# Side-chain swaps in a minibinder against an ABM domain-containing protein

The target is an ABM domain-containing protein from Actinomycetota.

Target sequence: MGSAFVVRYQTTQESAGENEKLVEAVFAELAREQPGGLSYASFKLDDGVSFVHVGVVEGDGNPLAASAAFHEFQRGIRERAPEGPVPSGATLIGSYGFSSDHNGNERQETDR

Starting minibinder: GPFEFEPTPLQRRLLAKLSPEARRKFVEVMRREAPKAPSLREYRNLFSLFLIMFVENGPEPADYFQ

All structures and outcomes here are computed predictions, untested by experiment.

## N to L at position 45

In helix 3 of the starting binder, the first baseline, N45 hydrogen-bonds to target S3 and N62 and rests against V57. With leucine in its place, predicted binding is essentially unchanged, and the swap is not kept. L45 lies against target S3, A4, F5, V57 and N62, while binder R41 gains a salt bridge to target D60 and binder S48 a hydrogen bond to target N62. These additions may offset the lost bonds.

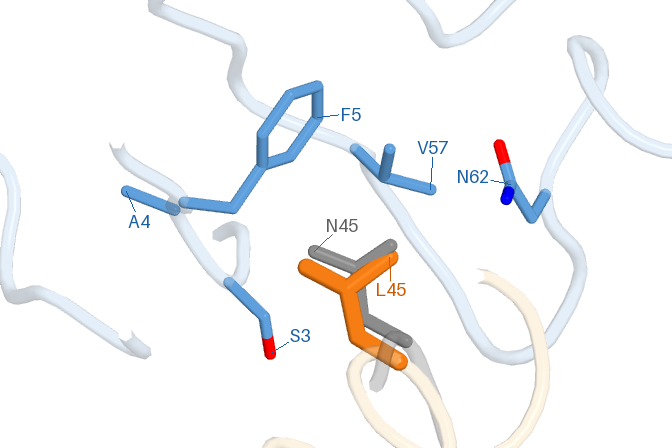
N to L at position 45, with the old side chain gray, the new one orange, and target S3, A4, F5, V57 and N62 blue. These views use one predicted model apiece and draw its polar contacts as dashes; the description keeps to bonds found in a majority of the models.

## N to M at position 57

Binder N57, in helix 3, hydrogen-bonds to the target backbone at Q74 and G76. The methionine design scores far below the baseline. It cannot be placed reliably on the target, plausibly because methionine lacks the amide that makes those bonds.

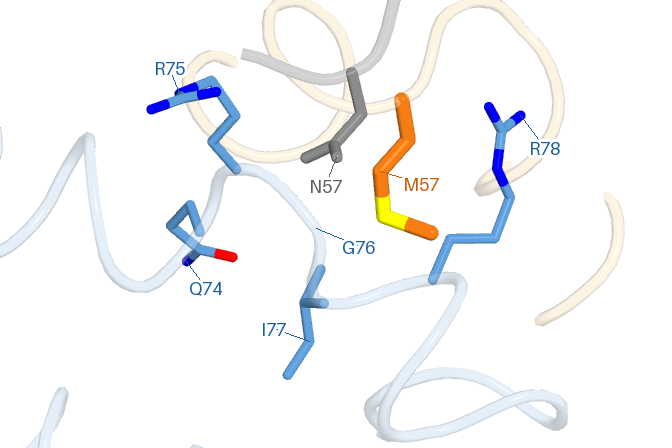
N to M at position 57, beside target Q74 through R78.

## N to G at position 45

This swap removes the side chain that meets target S3, V57 and N62. Predicted binding is reduced. The binding geometry is uncertain, but glycine probably leaves a gap and may loosen the helix.

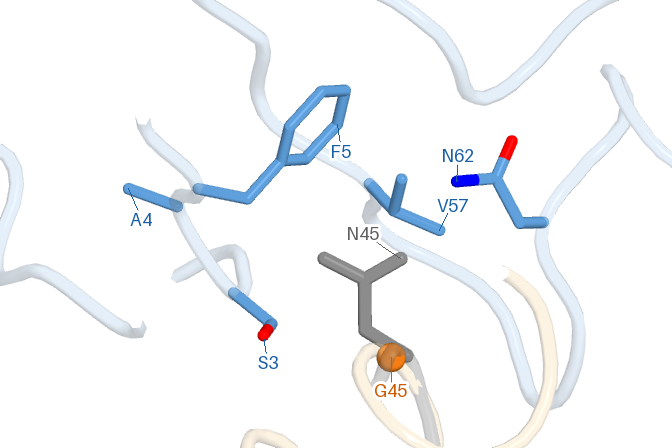
N to G at position 45, overlaid on the baseline pose near target S3, V57 and N62.

## E to R at position 60

Binder E60, in helix 4, leans on target R78. Reversing its charge leaves the prediction about level, so glutamate stays. R60 touches target V86 instead, and the backbone of binder G58 and P59 bonds to target R78. Binder Y64 and F65 lose some packing, so gains and losses may cancel.

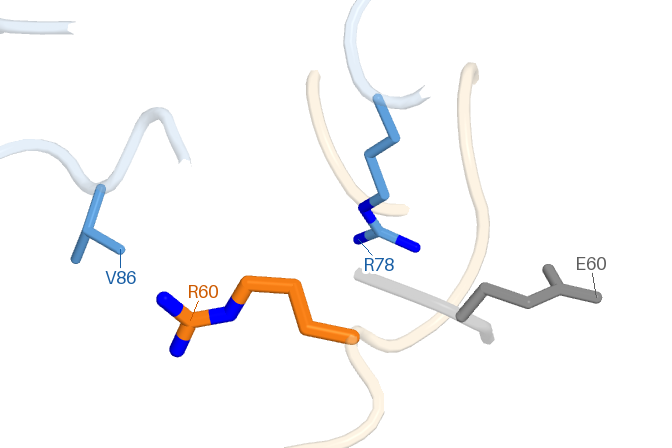
E to R at position 60, with target R78 and V86.

## M to D at position 53

Binder M53, in helix 3, sits against target P85. Aspartate scores about the same and is not adopted. D53 gives up that contact for a salt bridge to target R78, while binder E60, Y64 and F65 shed contacts. The charge pairing appears to repay roughly what the lost packing costs.

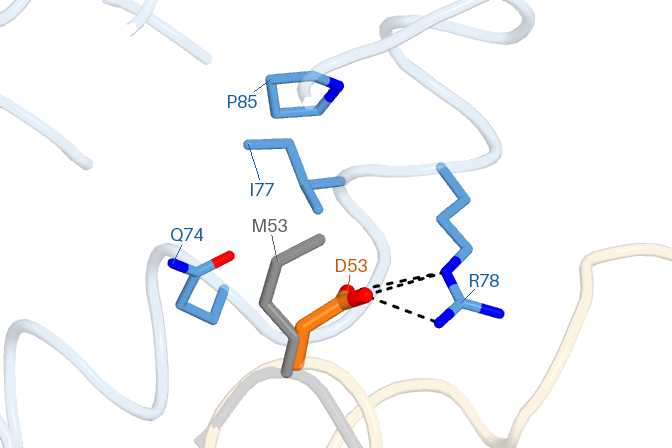
M to D at position 53, near target Q74, I77, R78 and P85.

## I to V at position 52

Binder I52, in helix 3, nestles among target A65, F70, H71 and Q74. Valine, one carbon smaller, brings a large predicted gain, and this design becomes the baseline.

V52 touches the same residues, but binder L49 now reaches target F70, and binder N45 bonds to the backbone of target S3. The shorter side chain probably lets the helix settle more snugly while keeping the patch hydrophobic. A swap's benefit can thus show up in its neighbors' contacts.

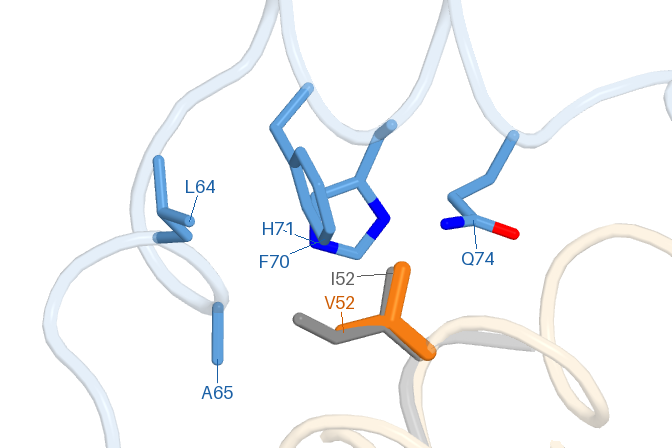
I to V at position 52, among target L64, A65, F70, H71 and Q74.

## N to Y at position 45

In the new baseline, binder N45 bonds to target N62 and to both the side chain and backbone of S3. The tyrosine design is expected to be a much weaker binder. No dependable pose emerges, and the rigid ring may be too bulky for a site that accepted leucine.

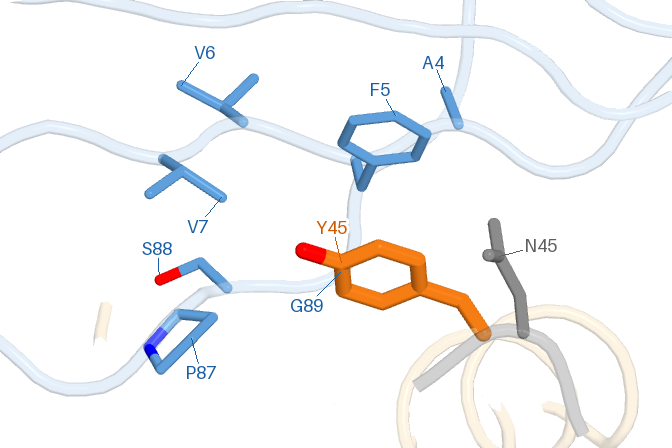
N to Y at position 45, with target A4 through V7 and P87 through G89.

## N to A at position 45

Alanine trims the same asparagine to a methyl group, removing the amide that bonds to target S3 and N62. The design comes out far behind in the prediction. A45 only grazes target S3, F5 and N62, and binder E42 loses its hydrogen bonds to target S3 and A90. Alanine seems too small to replace polar bonds with packing, as leucine apparently can.

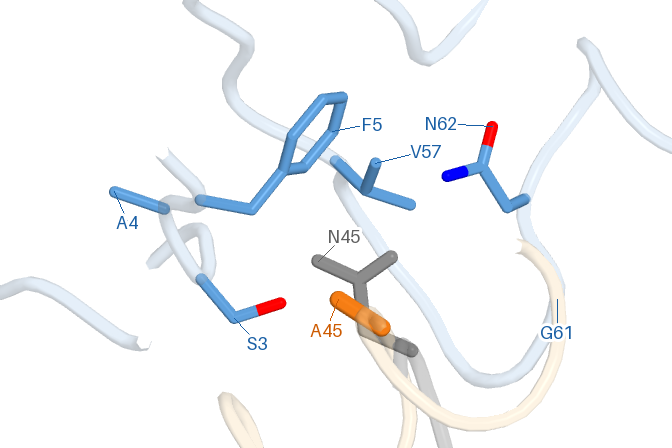
N to A at position 45, facing target S3, F5, V57 and N62.

## N to S at position 57

Serine puts a short polar group where binder N57 bonds to the backbone of target Q74 and G76. The result is a large predicted loss, with no well-defined placement on the target. Polarity alone appears insufficient: the hydroxyl probably lacks the reach and geometry of the amide.

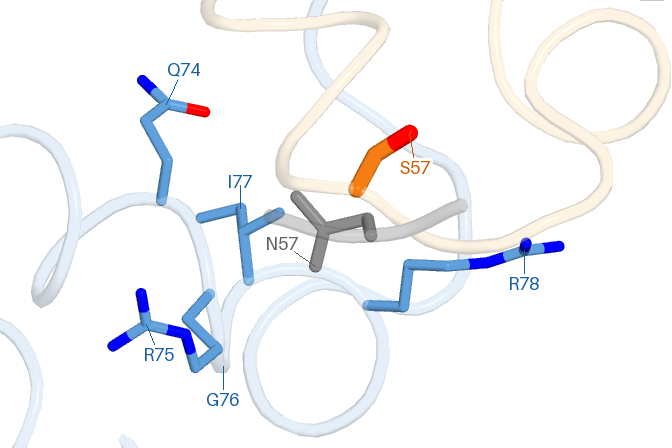
N to S at position 57, alongside target Q74 through R78.

## N to F at position 57

Here an aromatic ring replaces the amide that holds target Q74 and G76. Predicted binding is sharply reduced, and the arrangement of the complex is uncertain. A phenylalanine side chain cannot reproduce the hydrogen bonds and may also crowd the target backbone.

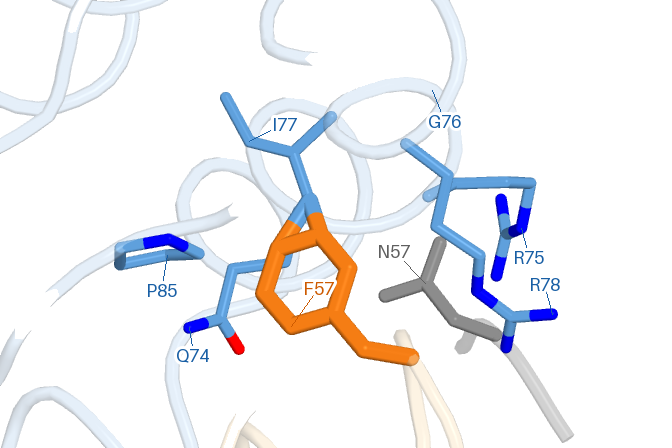
N to F at position 57, with target Q74 through R78 and P85.

## L to P at position 14

Binder L14, in helix 1, only brushes target A65 and H71. With proline, the design scores far below the baseline and has no trustworthy pose. Proline lacks the backbone NH that a helix needs, so damage to the binder's own fold is a likelier cause than the loss of such light contacts.

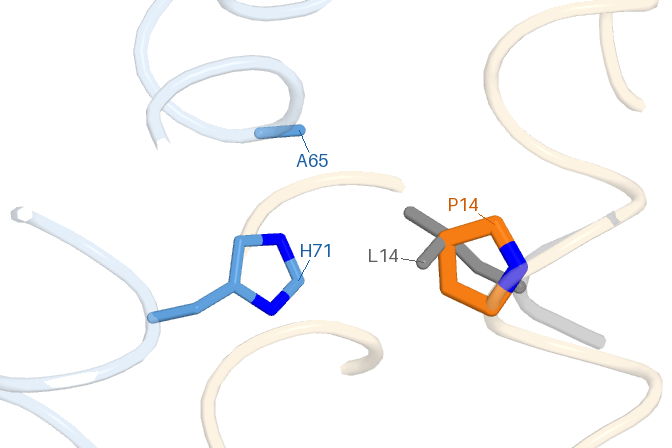
L to P at position 14, superimposed on the baseline pose near target A65 and H71.

## E to K at position 60

Binder E60 now lies against target R78 and also bonds to it through its own backbone. Lysine makes no appreciable difference to predicted binding, and the baseline stands. K60 preserves both interactions and adds a salt bridge to target E79. That pair may earn little because water competes for both charges.

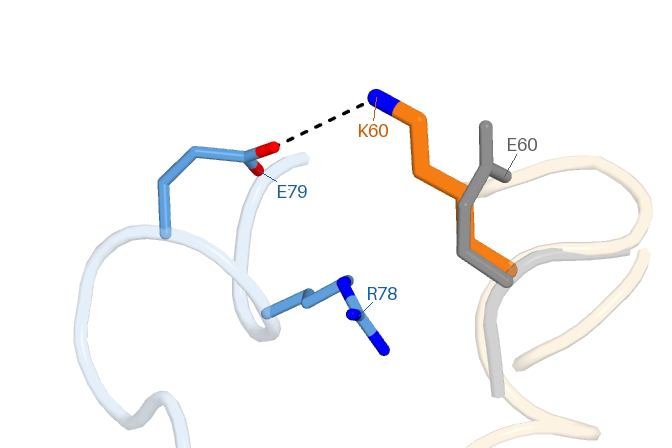
E to K at position 60, next to target R78 and E79.

## Y to N at position 64

Binder Y64, in helix 4, spreads across target R78 and the loop from E83 to V86, and hydrogen-bonds to the backbone of target A81. Asparagine comes out behind in the prediction. N64 makes only glancing contact with target V86, and binder D63 loses its salt bridge to target R78. The small side chain probably cannot cover the loop as the ring does.

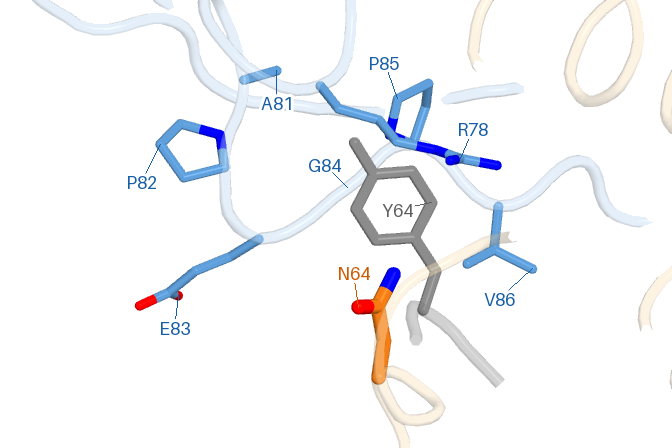
Y to N at position 64, with target R78 and A81 through V86.

## S to D at position 48

Binder S48, in helix 3, touches target G61 and N62 and bonds to the backbone of N62. With aspartate, predicted binding is improved, and the swap joins V52 in the baseline.

D48 keeps the hydrogen bond and now rests against target N62 and A65. No salt bridge appears, so the gain may come from a closer fit or from the carboxylate being a stronger hydrogen-bond acceptor than a hydroxyl.

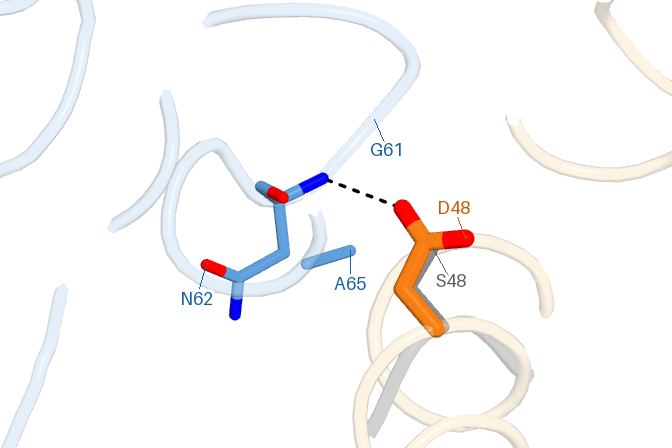
S to D at position 48, beside target G61, N62 and A65.

## E to Q at position 42

Binder E42, in helix 3, hydrogen-bonds to target S3 and the backbone of A90. Glutamine, similar in shape but uncharged, gives a predicted loss. Q42 still bonds to both residues and adds the backbone of target A4. However, binder N45 and Y64 lose their bonds to the target backbone, and binder L46 leaves target P87. These wider losses may outweigh the local addition.

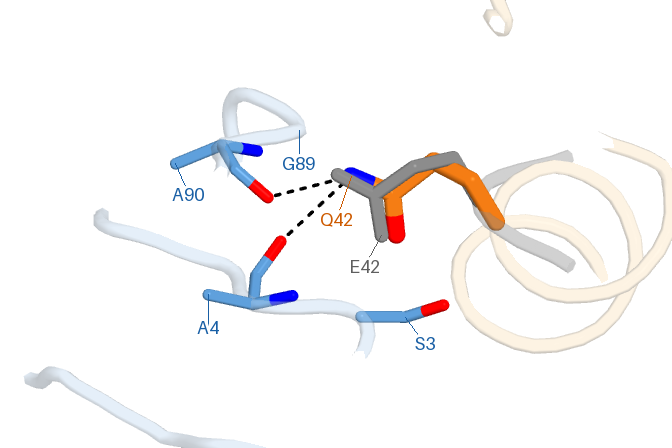
E to Q at position 42, near target S3, A4, G89 and A90.

## E to P at position 42

Proline replaces the same glutamate, which links target S3 and A90. This design is expected to be a weaker binder than the baseline. P42 still touches target S3 but makes no hydrogen bonds to the target. Taken with glutamine, this suggests that the carboxylate itself is useful here.

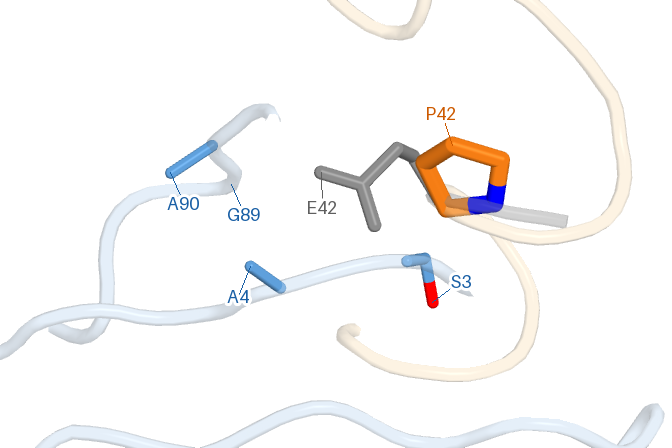
E to P at position 42, with target S3, A4, G89 and A90.

## Y to R at position 64

Arginine replaces the binder ring that covers target R78 and E83 through V86. The design falls far behind in the prediction. R64 finds no lasting contact with the target, and the salt bridge from binder D63 to target R78 disappears again. Losing the ring is probably costly in itself, and repulsion from target R78 may add to the penalty.

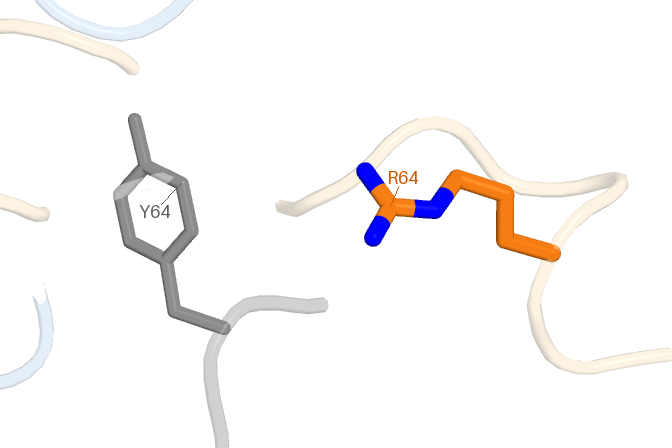
Y to R at position 64, with the baseline binder laid onto the new pose and no target residue close enough to draw.

## I to V at position 52 with S to D at position 48

The best design overall carries these two swaps. It scores far above the starting binder, and its interface is predicted with confidence.

Final sequence: GPFEFEPTPLQRRLLAKLSPEARRKFVEVMRREAPKAPSLREYRNLFDLFLVMFVENGPEPADYFQ

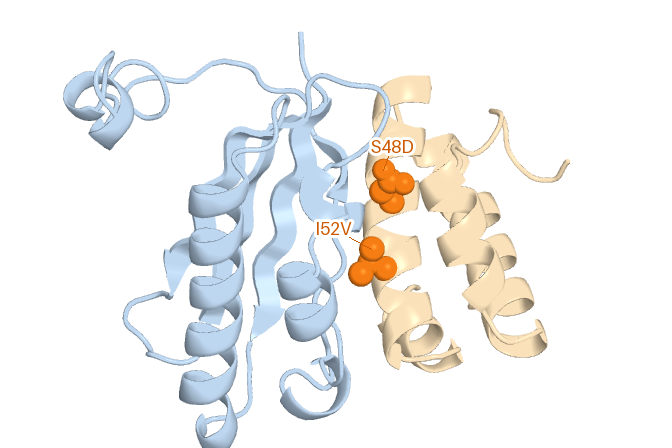
The final complex, with the target pale blue, the binder pale orange, and binder V52 and D48 as orange spheres.

## What this target wants from a binder

The predictions favor a closely seated helix 3 with a hydrophobic center. Binder position 52 does much better with valine than isoleucine against target A65, F70, H71 and Q74. Binder L46, L49 and F50 gather around target P87, while binder R44 and E56 pair with target D60 and R75, though none of these positions is varied here.

Around that center, the preferred side chains bond to the target backbone: asparagine at binder position 57, aspartate at 48 and glutamate at 42. Position 45 suits a medium-sized residue, either asparagine or, in the starting design at least, leucine. In helix 4, position 64 favors tyrosine, which both covers the target loop and bonds to it.

Positive charge at binder position 60 and aspartate at 53 make little predicted difference. The predictions argue against very small or bulky residues at 45, proline at 14, and replacing the carboxylate at 42, the amide at 57 or the ring at 64.